How can a small protein hold on to a surface where greasy side chains lie among charged loops and exposed backbone? It has to cover the nonpolar patches without stranding the polar groups beside them. That is the problem posed by this site, formed from strands and loops, on a YHS domain-containing (seleno)protein from Paracoccus sp. All structures here, and every gain or loss in binding, come from computation and have not been checked by experiment.

Target sequence: MSTPASQAAAMPRPISRPALAFAFSAVTTCLAGAAAAQDWALEGYDPVGFQDQGRAVPGRADIHTMWKGNLWLFANDQHRLAFESNPRAYVPGFDGLCPVALSDGREEKGDPRFFVVIGDRLYLTRSDSARHTLMSTPRDVLNDARRHFAATGH

Starting binder: MRFRFRFGGKGEFVFDSFEELMKELGDLTPEEIEEKLPDPADRREFVRVLREEYRRERRRRAA

This is the structural model for those sequences.
Amino acid sequence: MSTPASQAAAMPRPISRPALAFAFSAVTTCLAGAAAAQDWALEGYDPVGFQDQGRAVPGRADIHTMWKGNLWLFANDQHRLAFESNPRAYVPGFDGLCPVALSDGREEKGDPRFFVVIGDRLYLTRSDSARHTLMSTPRDVLNDARRHFAATGH
Amino acid sequence: MRFRFRFGGKGEFVFDSFEELMKELGDLTPEEIEEKLPDPADRREFVRVLREEYRRERRRRAA
């Protein structure tokens, strides 16, 4: 039986999730995060965090902005302000499409967990093997990706 | 303005204001929100509410 009406402010729920470490193996082997991201830009990862902290840092729902029709989340207010002052400095290249797939003429979304920062530009690849390919021959991959991206009307 | 969400099998919770809703969900990451709102329809509704309130606030501040 759920409590009727608003619960009043008696019970704020803590956001701490220590049990997540134990749920790590129970989540399943192959689905991790694939479906979670469609409601937020970058699956809710902080776009500034990739360059600033070198990691895919999750954002918070209450620290956000809208840009180009998408909701972007941030880990802190300083990152939100940085993004708002120059969003194009932080958004992923190719609208978040994987440059390796794009270099082969395929439009596949990148995964923020497999990111690469090259020349102060964020790129998202679809897999760890794609990330390695981009890192080993970045100039050729990015040149081919640009040609295909321009040809599709992006 | 009233907001209704089903929290992880605990039934429907009603929030009388955006502020009250954000006290419950605001400091959560998307992964934590997915755990709290496992039904994708509820997650989409939360995102819609965030977008609507953001646009409302932007219009108010721009006036």

In the starting model, binder P30, I33, F46, V47 and L50 gather around target W40. Farther along the binder's third helix, R51, Y54 and R55 meet target M66. Binder G26, at the end of the first helix, and L28, in the following loop, make backbone hydrogen bonds to the target loop containing A61. Each design adds substitutions to the incumbent, the best binder so far, and is compared with it.

E31A is predicted to be harmless, though no improvement. Neither glutamate nor alanine at this second-helix position keeps a contact with the target, so although the pose shifts, there is little to lose directly. The starting binder stays.

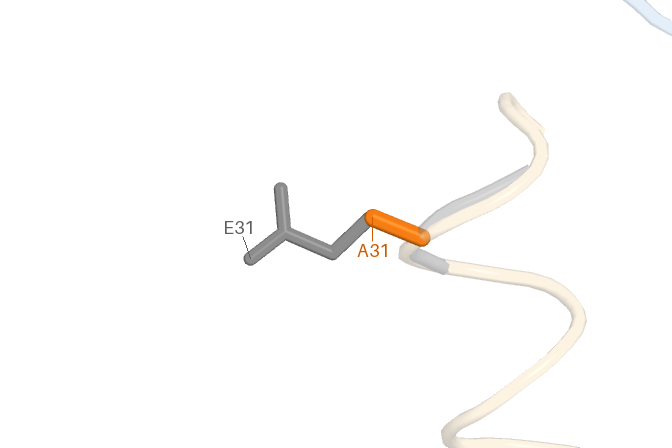
E31A, with no target residue near enough to draw; close-ups show old side chains in gray, new ones in orange and target residues in blue. Only one of the repeated predictions is pictured each time, with dashes for its possible hydrogen bonds; the text follows the consensus of the predictions, so the two can differ.

E31R/E35P is computed to be strongly unfavorable. Neither position holds the target before or after, yet the binder moves: its R55 leaves target M66, and its F13 meets target M11. Proline lacks the amide hydrogen that a helix needs, so P35 may distort the second helix, although the arginine cannot be cleared of blame.

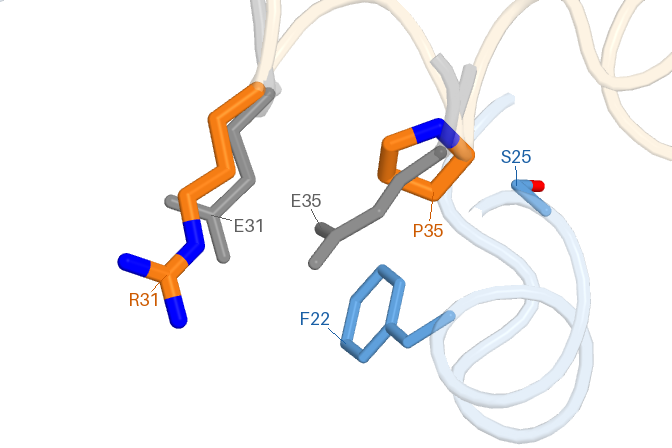
E31R/E35P with target F22 and S25, the old binder overlaid on the new pose.

R44V/F46Y gives a much poorer predicted binder. In the third helix, valine gives up the arginine's glancing contact with target D39. Tyrosine keeps the phenylalanine's contact with target A61 but loses W40. Its hydroxyl may fit badly in this nonpolar spot, and valine is also a weak helix former.

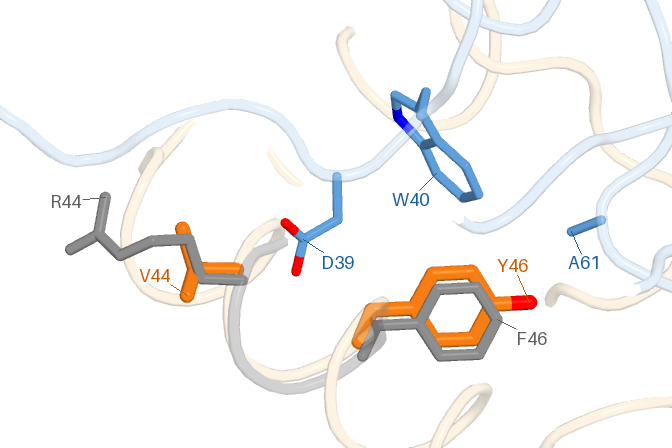
R44V/F46Y with target D39, W40 and A61.

G26F/K36Q is expected to hurt severely. No reliable pose emerges. Binder K36 had no lasting target contact, whereas G26 bonded through its backbone to target A61 and D62. A bulky ring at so close an approach is the likelier culprit.

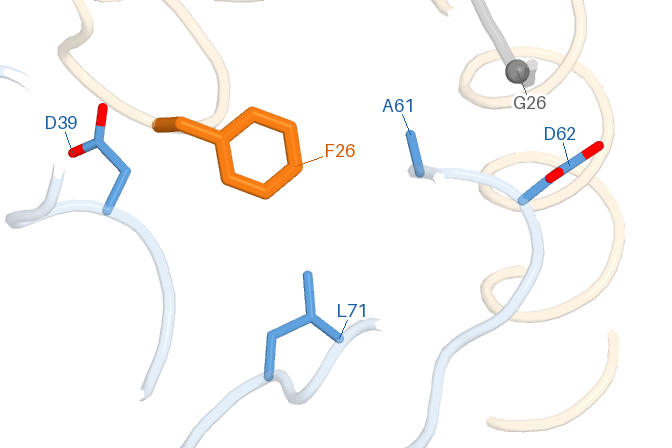
G26F overlaid on the earlier pose, with target D39, A61, D62 and L71.

K36E/R51Y is predicted to destabilize the complex greatly. Position 36 stays out of contact. Binder R51 lay against target M66 and L71 and donated a hydrogen bond to the backbone of G69; tyrosine retains only M66, which binder R55 now loses. A rigid ring may be unable to follow the path of the flexible arginine.

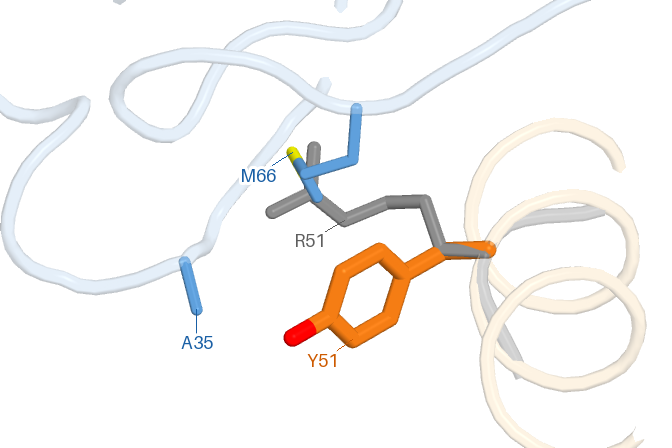
R51Y with target A35 and M66, the old binder overlaid on the new pose.

With E31P/E32R, the result is a poorer predicted binder. Both positions lie near the start of the second helix and lack steady target contacts in either form. The pose shifts, but the contacts do not explain the loss.

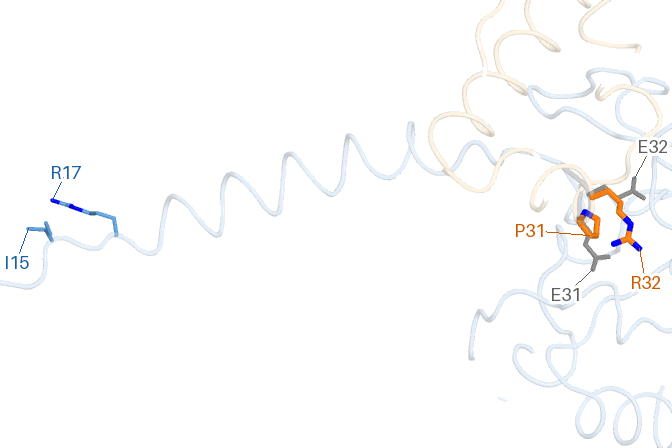
E31P/E32R with target I15 and R17.

V47I is predicted to stabilize the complex. Like valine, isoleucine rests on target D39 and W40 from the third helix, with some adjustment of the pose. Its extra methylene probably fills the space beside the tryptophan more completely while keeping the branched, nonpolar shape. This design becomes the incumbent.

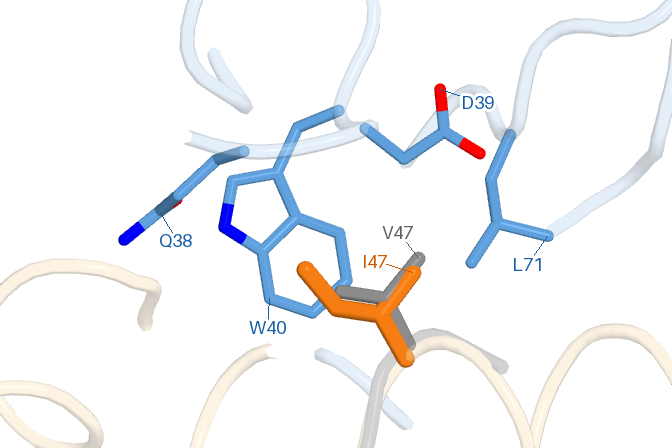
V47I with target Q38, D39, W40 and L71.

F46W/R51E is computed to be highly unfavorable. Tryptophan still reaches target W40 and A61, but binder I33 loses W40, suggesting that the larger ring disturbs the cluster. Glutamate keeps target M66 and L71 but cannot donate the hydrogen bond to G69. Either change could be responsible.

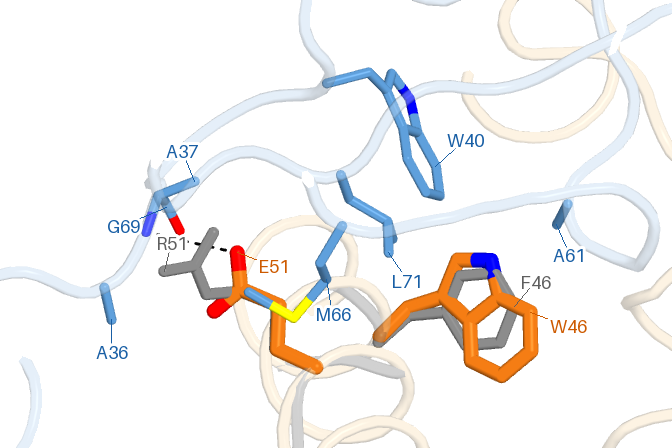
F46W/R51E with target W40, A61, M66, G69 and L71, the old binder overlaid on the new pose.

L50F/R51M is expected to hurt badly. The model finds no convincing pose, so the new contacts are unknown. Binder L50 spanned target W40 and L71, where phenylalanine may be too large, and methionine has no equivalent of the arginine's hydrogen-bond donors.

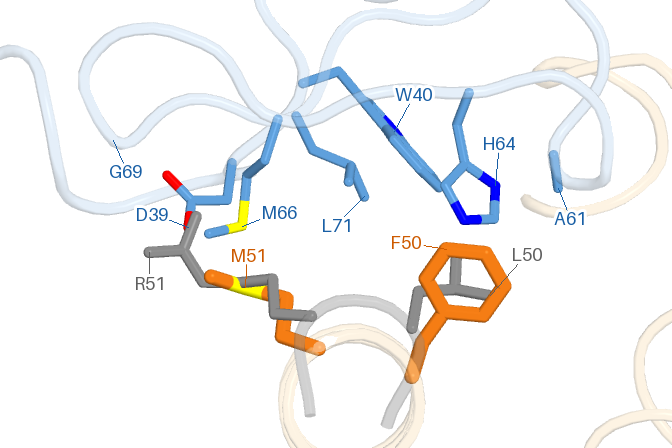
L50F/R51M overlaid on the earlier pose, with target W40, M66, G69 and L71.

Y54K is predicted to be very harmful. The tyrosine covered target T65 and M66 and hydrogen-bonded to T65. Lysine lies against H64 and M66 and loses T65 entirely. A thin, charged chain seems a poor replacement for a flat ring on this strand.

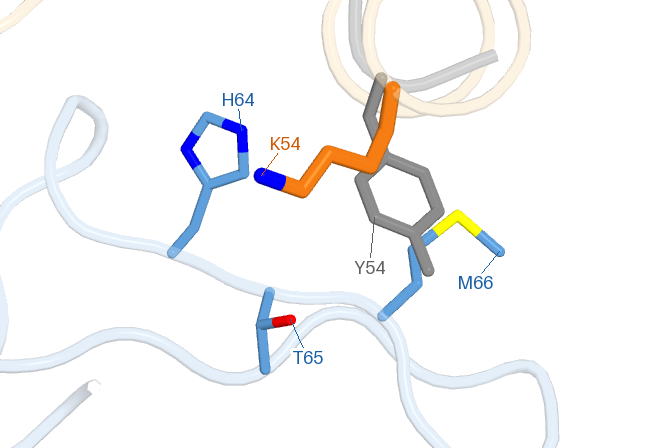
Y54K with target H64, T65 and M66.

D27E/R51K yields a better predicted binder. In the binder's loop, aspartate only grazed target R60 and D62, while the longer glutamate lies against R60 and forms a salt bridge with it. Lysine preserves the arginine's contacts with target M66, L71 and the G69 backbone, and binder Y54 gains target H64 as the pose adjusts. The credit cannot be divided, and both substitutions join I47 in the incumbent.

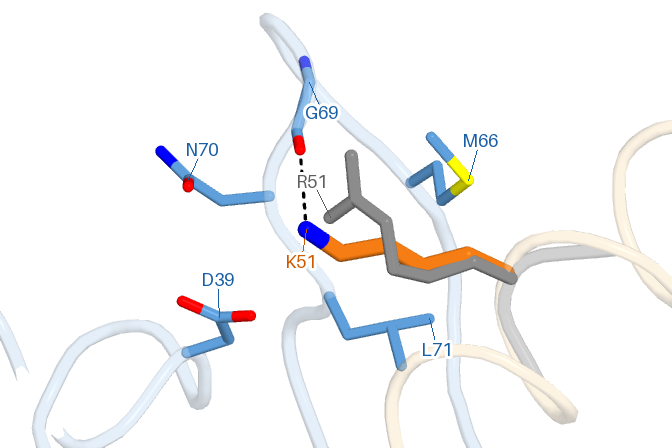
R51K with target D39, M66, G69, N70 and L71.

Y54F is expected neither to help nor to hurt. Phenylalanine loses the hydrogen bond to target T65 and the contact with H64, but still covers T65 and M66. Set beside the lysine result, this suggests that the ring matters more than its hydroxyl. The incumbent keeps tyrosine.

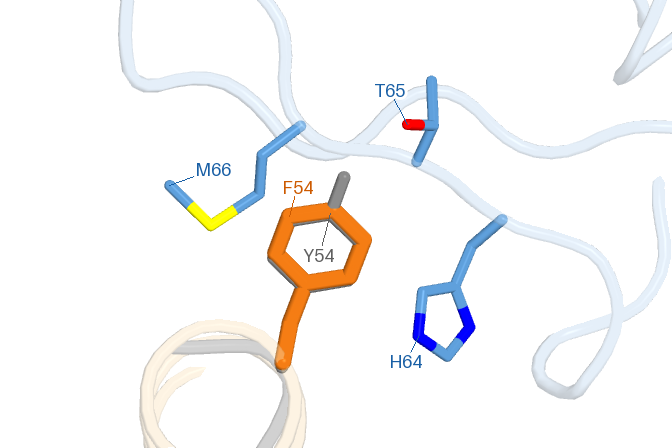
Y54F with target H64, T65 and M66.

For M22H/E27Y, the computed effect is sharply unfavorable. Histidine, in the first helix, meets target D62 as methionine did. Tyrosine forfeits the salt bridge and only brushes target R60 and D62. The lost charge pair is one possible cause, and a poor fit of either ring is another.

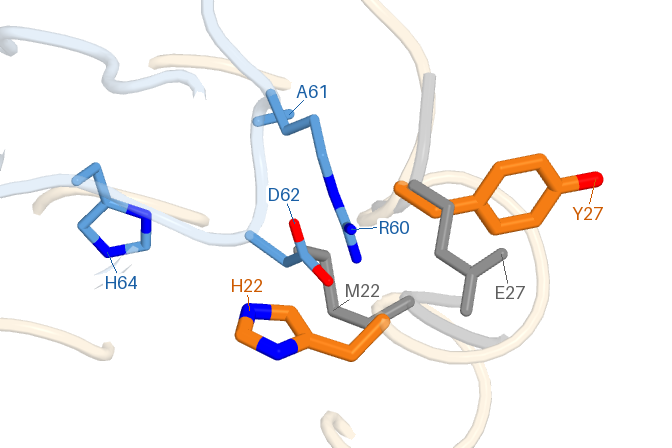
M22H/E27Y with target R60, A61, D62 and H64.

F13V/E27P is predicted to be helpful. Position 13, in the binder's second strand, has no steady target contact in either form. Proline gives up the salt bridge and merely skims target R60 and D62, so that bridge is evidently dispensable and cannot by itself account for the tyrosine result. Proline may stiffen the loop between the hydrogen-bonding G26 and L28, though valine could contribute through the fold. Both are carried forward.

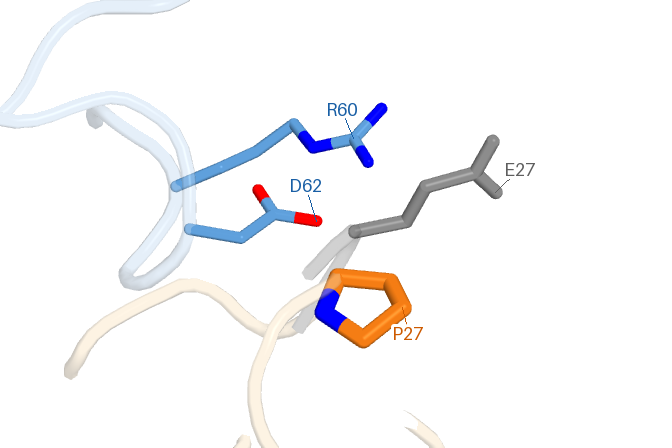
E27P with target R60 and D62.

G26A is predicted to destabilize the complex severely. The backbone hydrogen bonds to target A61 and D62 survive, but alanine now presses on D62 and binder M22 loses its contact there. Even a methyl group appears too much, whether through crowding or because this helix end needs a backbone shape that favors glycine. Either reading also fits the earlier phenylalanine result.

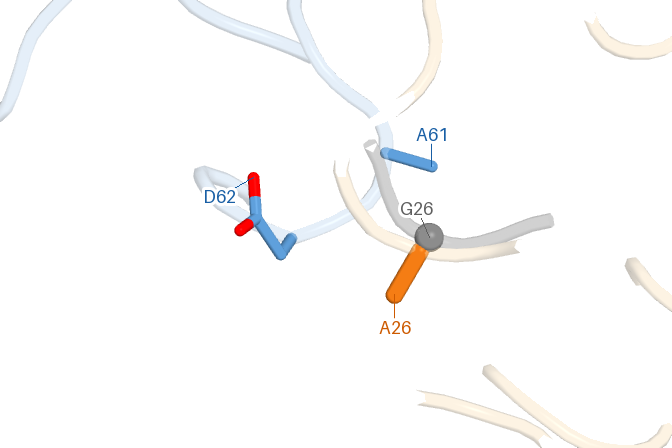
G26A with target A61 and D62.

K51V/Y54W leaves predicted binding about the same. Valine touches target M66 and L71 without bonding to G69. Tryptophan keeps only M66, and binder R55 loses that residue. The G69 hydrogen bond therefore seems optional, at least alongside this larger ring, and its loss alone is unlikely to explain the earlier setbacks involving position 51. The incumbent is unchanged.

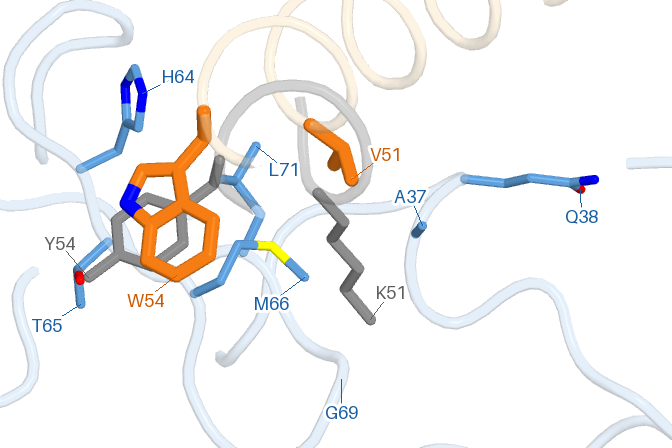
K51V/Y54W with target H64, T65, M66, G69 and L71.

T29S/K51E is computed to be unfavorable. In the binder's loop, serine lacks the threonine's methyl group, and firm contact with target P58 fades to a light touch on P58 and G59. Glutamate keeps target M66 and L71 but loses the G69 bond. Unlike valine, it also puts a negative charge near a backbone carbonyl, which may add to the cost.

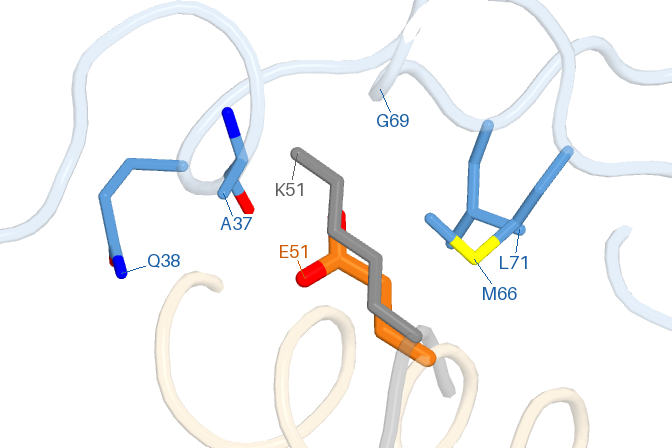
K51E with target M66, G69 and L71.

M22F/P40L makes a far poorer predicted binder. Phenylalanine keeps target D62 and adds H64, while position 40, in the binder's third helix, stays out of contact. The contacts offer no clear explanation; the ring may fit awkwardly, or the helix may depend on its proline.

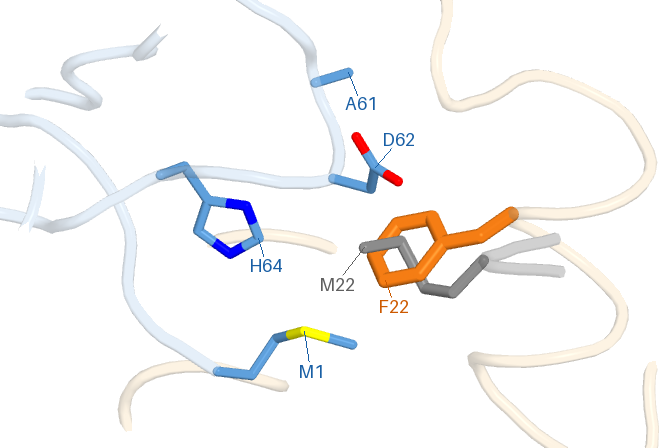
M22F with target M1, A61, D62 and H64.

The best design overall is the F13V/E27P incumbent, which differs from the start by F13V/D27P/V47I/R51K. It is a far better predicted binder than the starting sequence, and its interface is modelled with confidence.

Final binder: MRFRFRFGGKGEVVFDSFEELMKELGPLTPEEIEEKLPDPADRREFIRVLKEEYRRERRRRAA

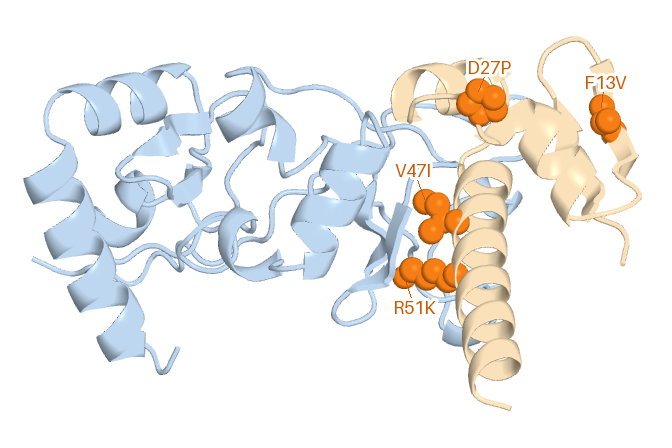
The final complex, with the target pale blue, the binder pale orange and the side chains that differ from the start as orange spheres.

The predictions favor a closely fitted nonpolar cluster around target W40, built from binder P30, I33, F46, I47 and L50. Isoleucine is preferred to valine at 47, whereas larger residues at 46 or 50 appear only in paired designs that fare badly. Target T65 and M66 call for an aromatic ring at binder position 54, with the hydroxyl optional and lysine to be avoided. Position 51 needs to cover target M66 and L71: lysine and arginine do so while bonding to G69, valine is tolerated alongside W54, and both designs containing glutamate there lose ground.

Against the target loop at A61 and D62, the predictions favor backbone hydrogen bonds from binder positions 26 and 28, with glycine kept at 26. Proline suits position 27, at least together with V13, and no salt bridge to target R60 is required. Binder M22 and T29 are best left alone, though the evidence comes from paired substitutions. The same caution applies to adding proline to the second helix or removing it from the third, since designs can lose predicted affinity through positions that make no steady contact with the target.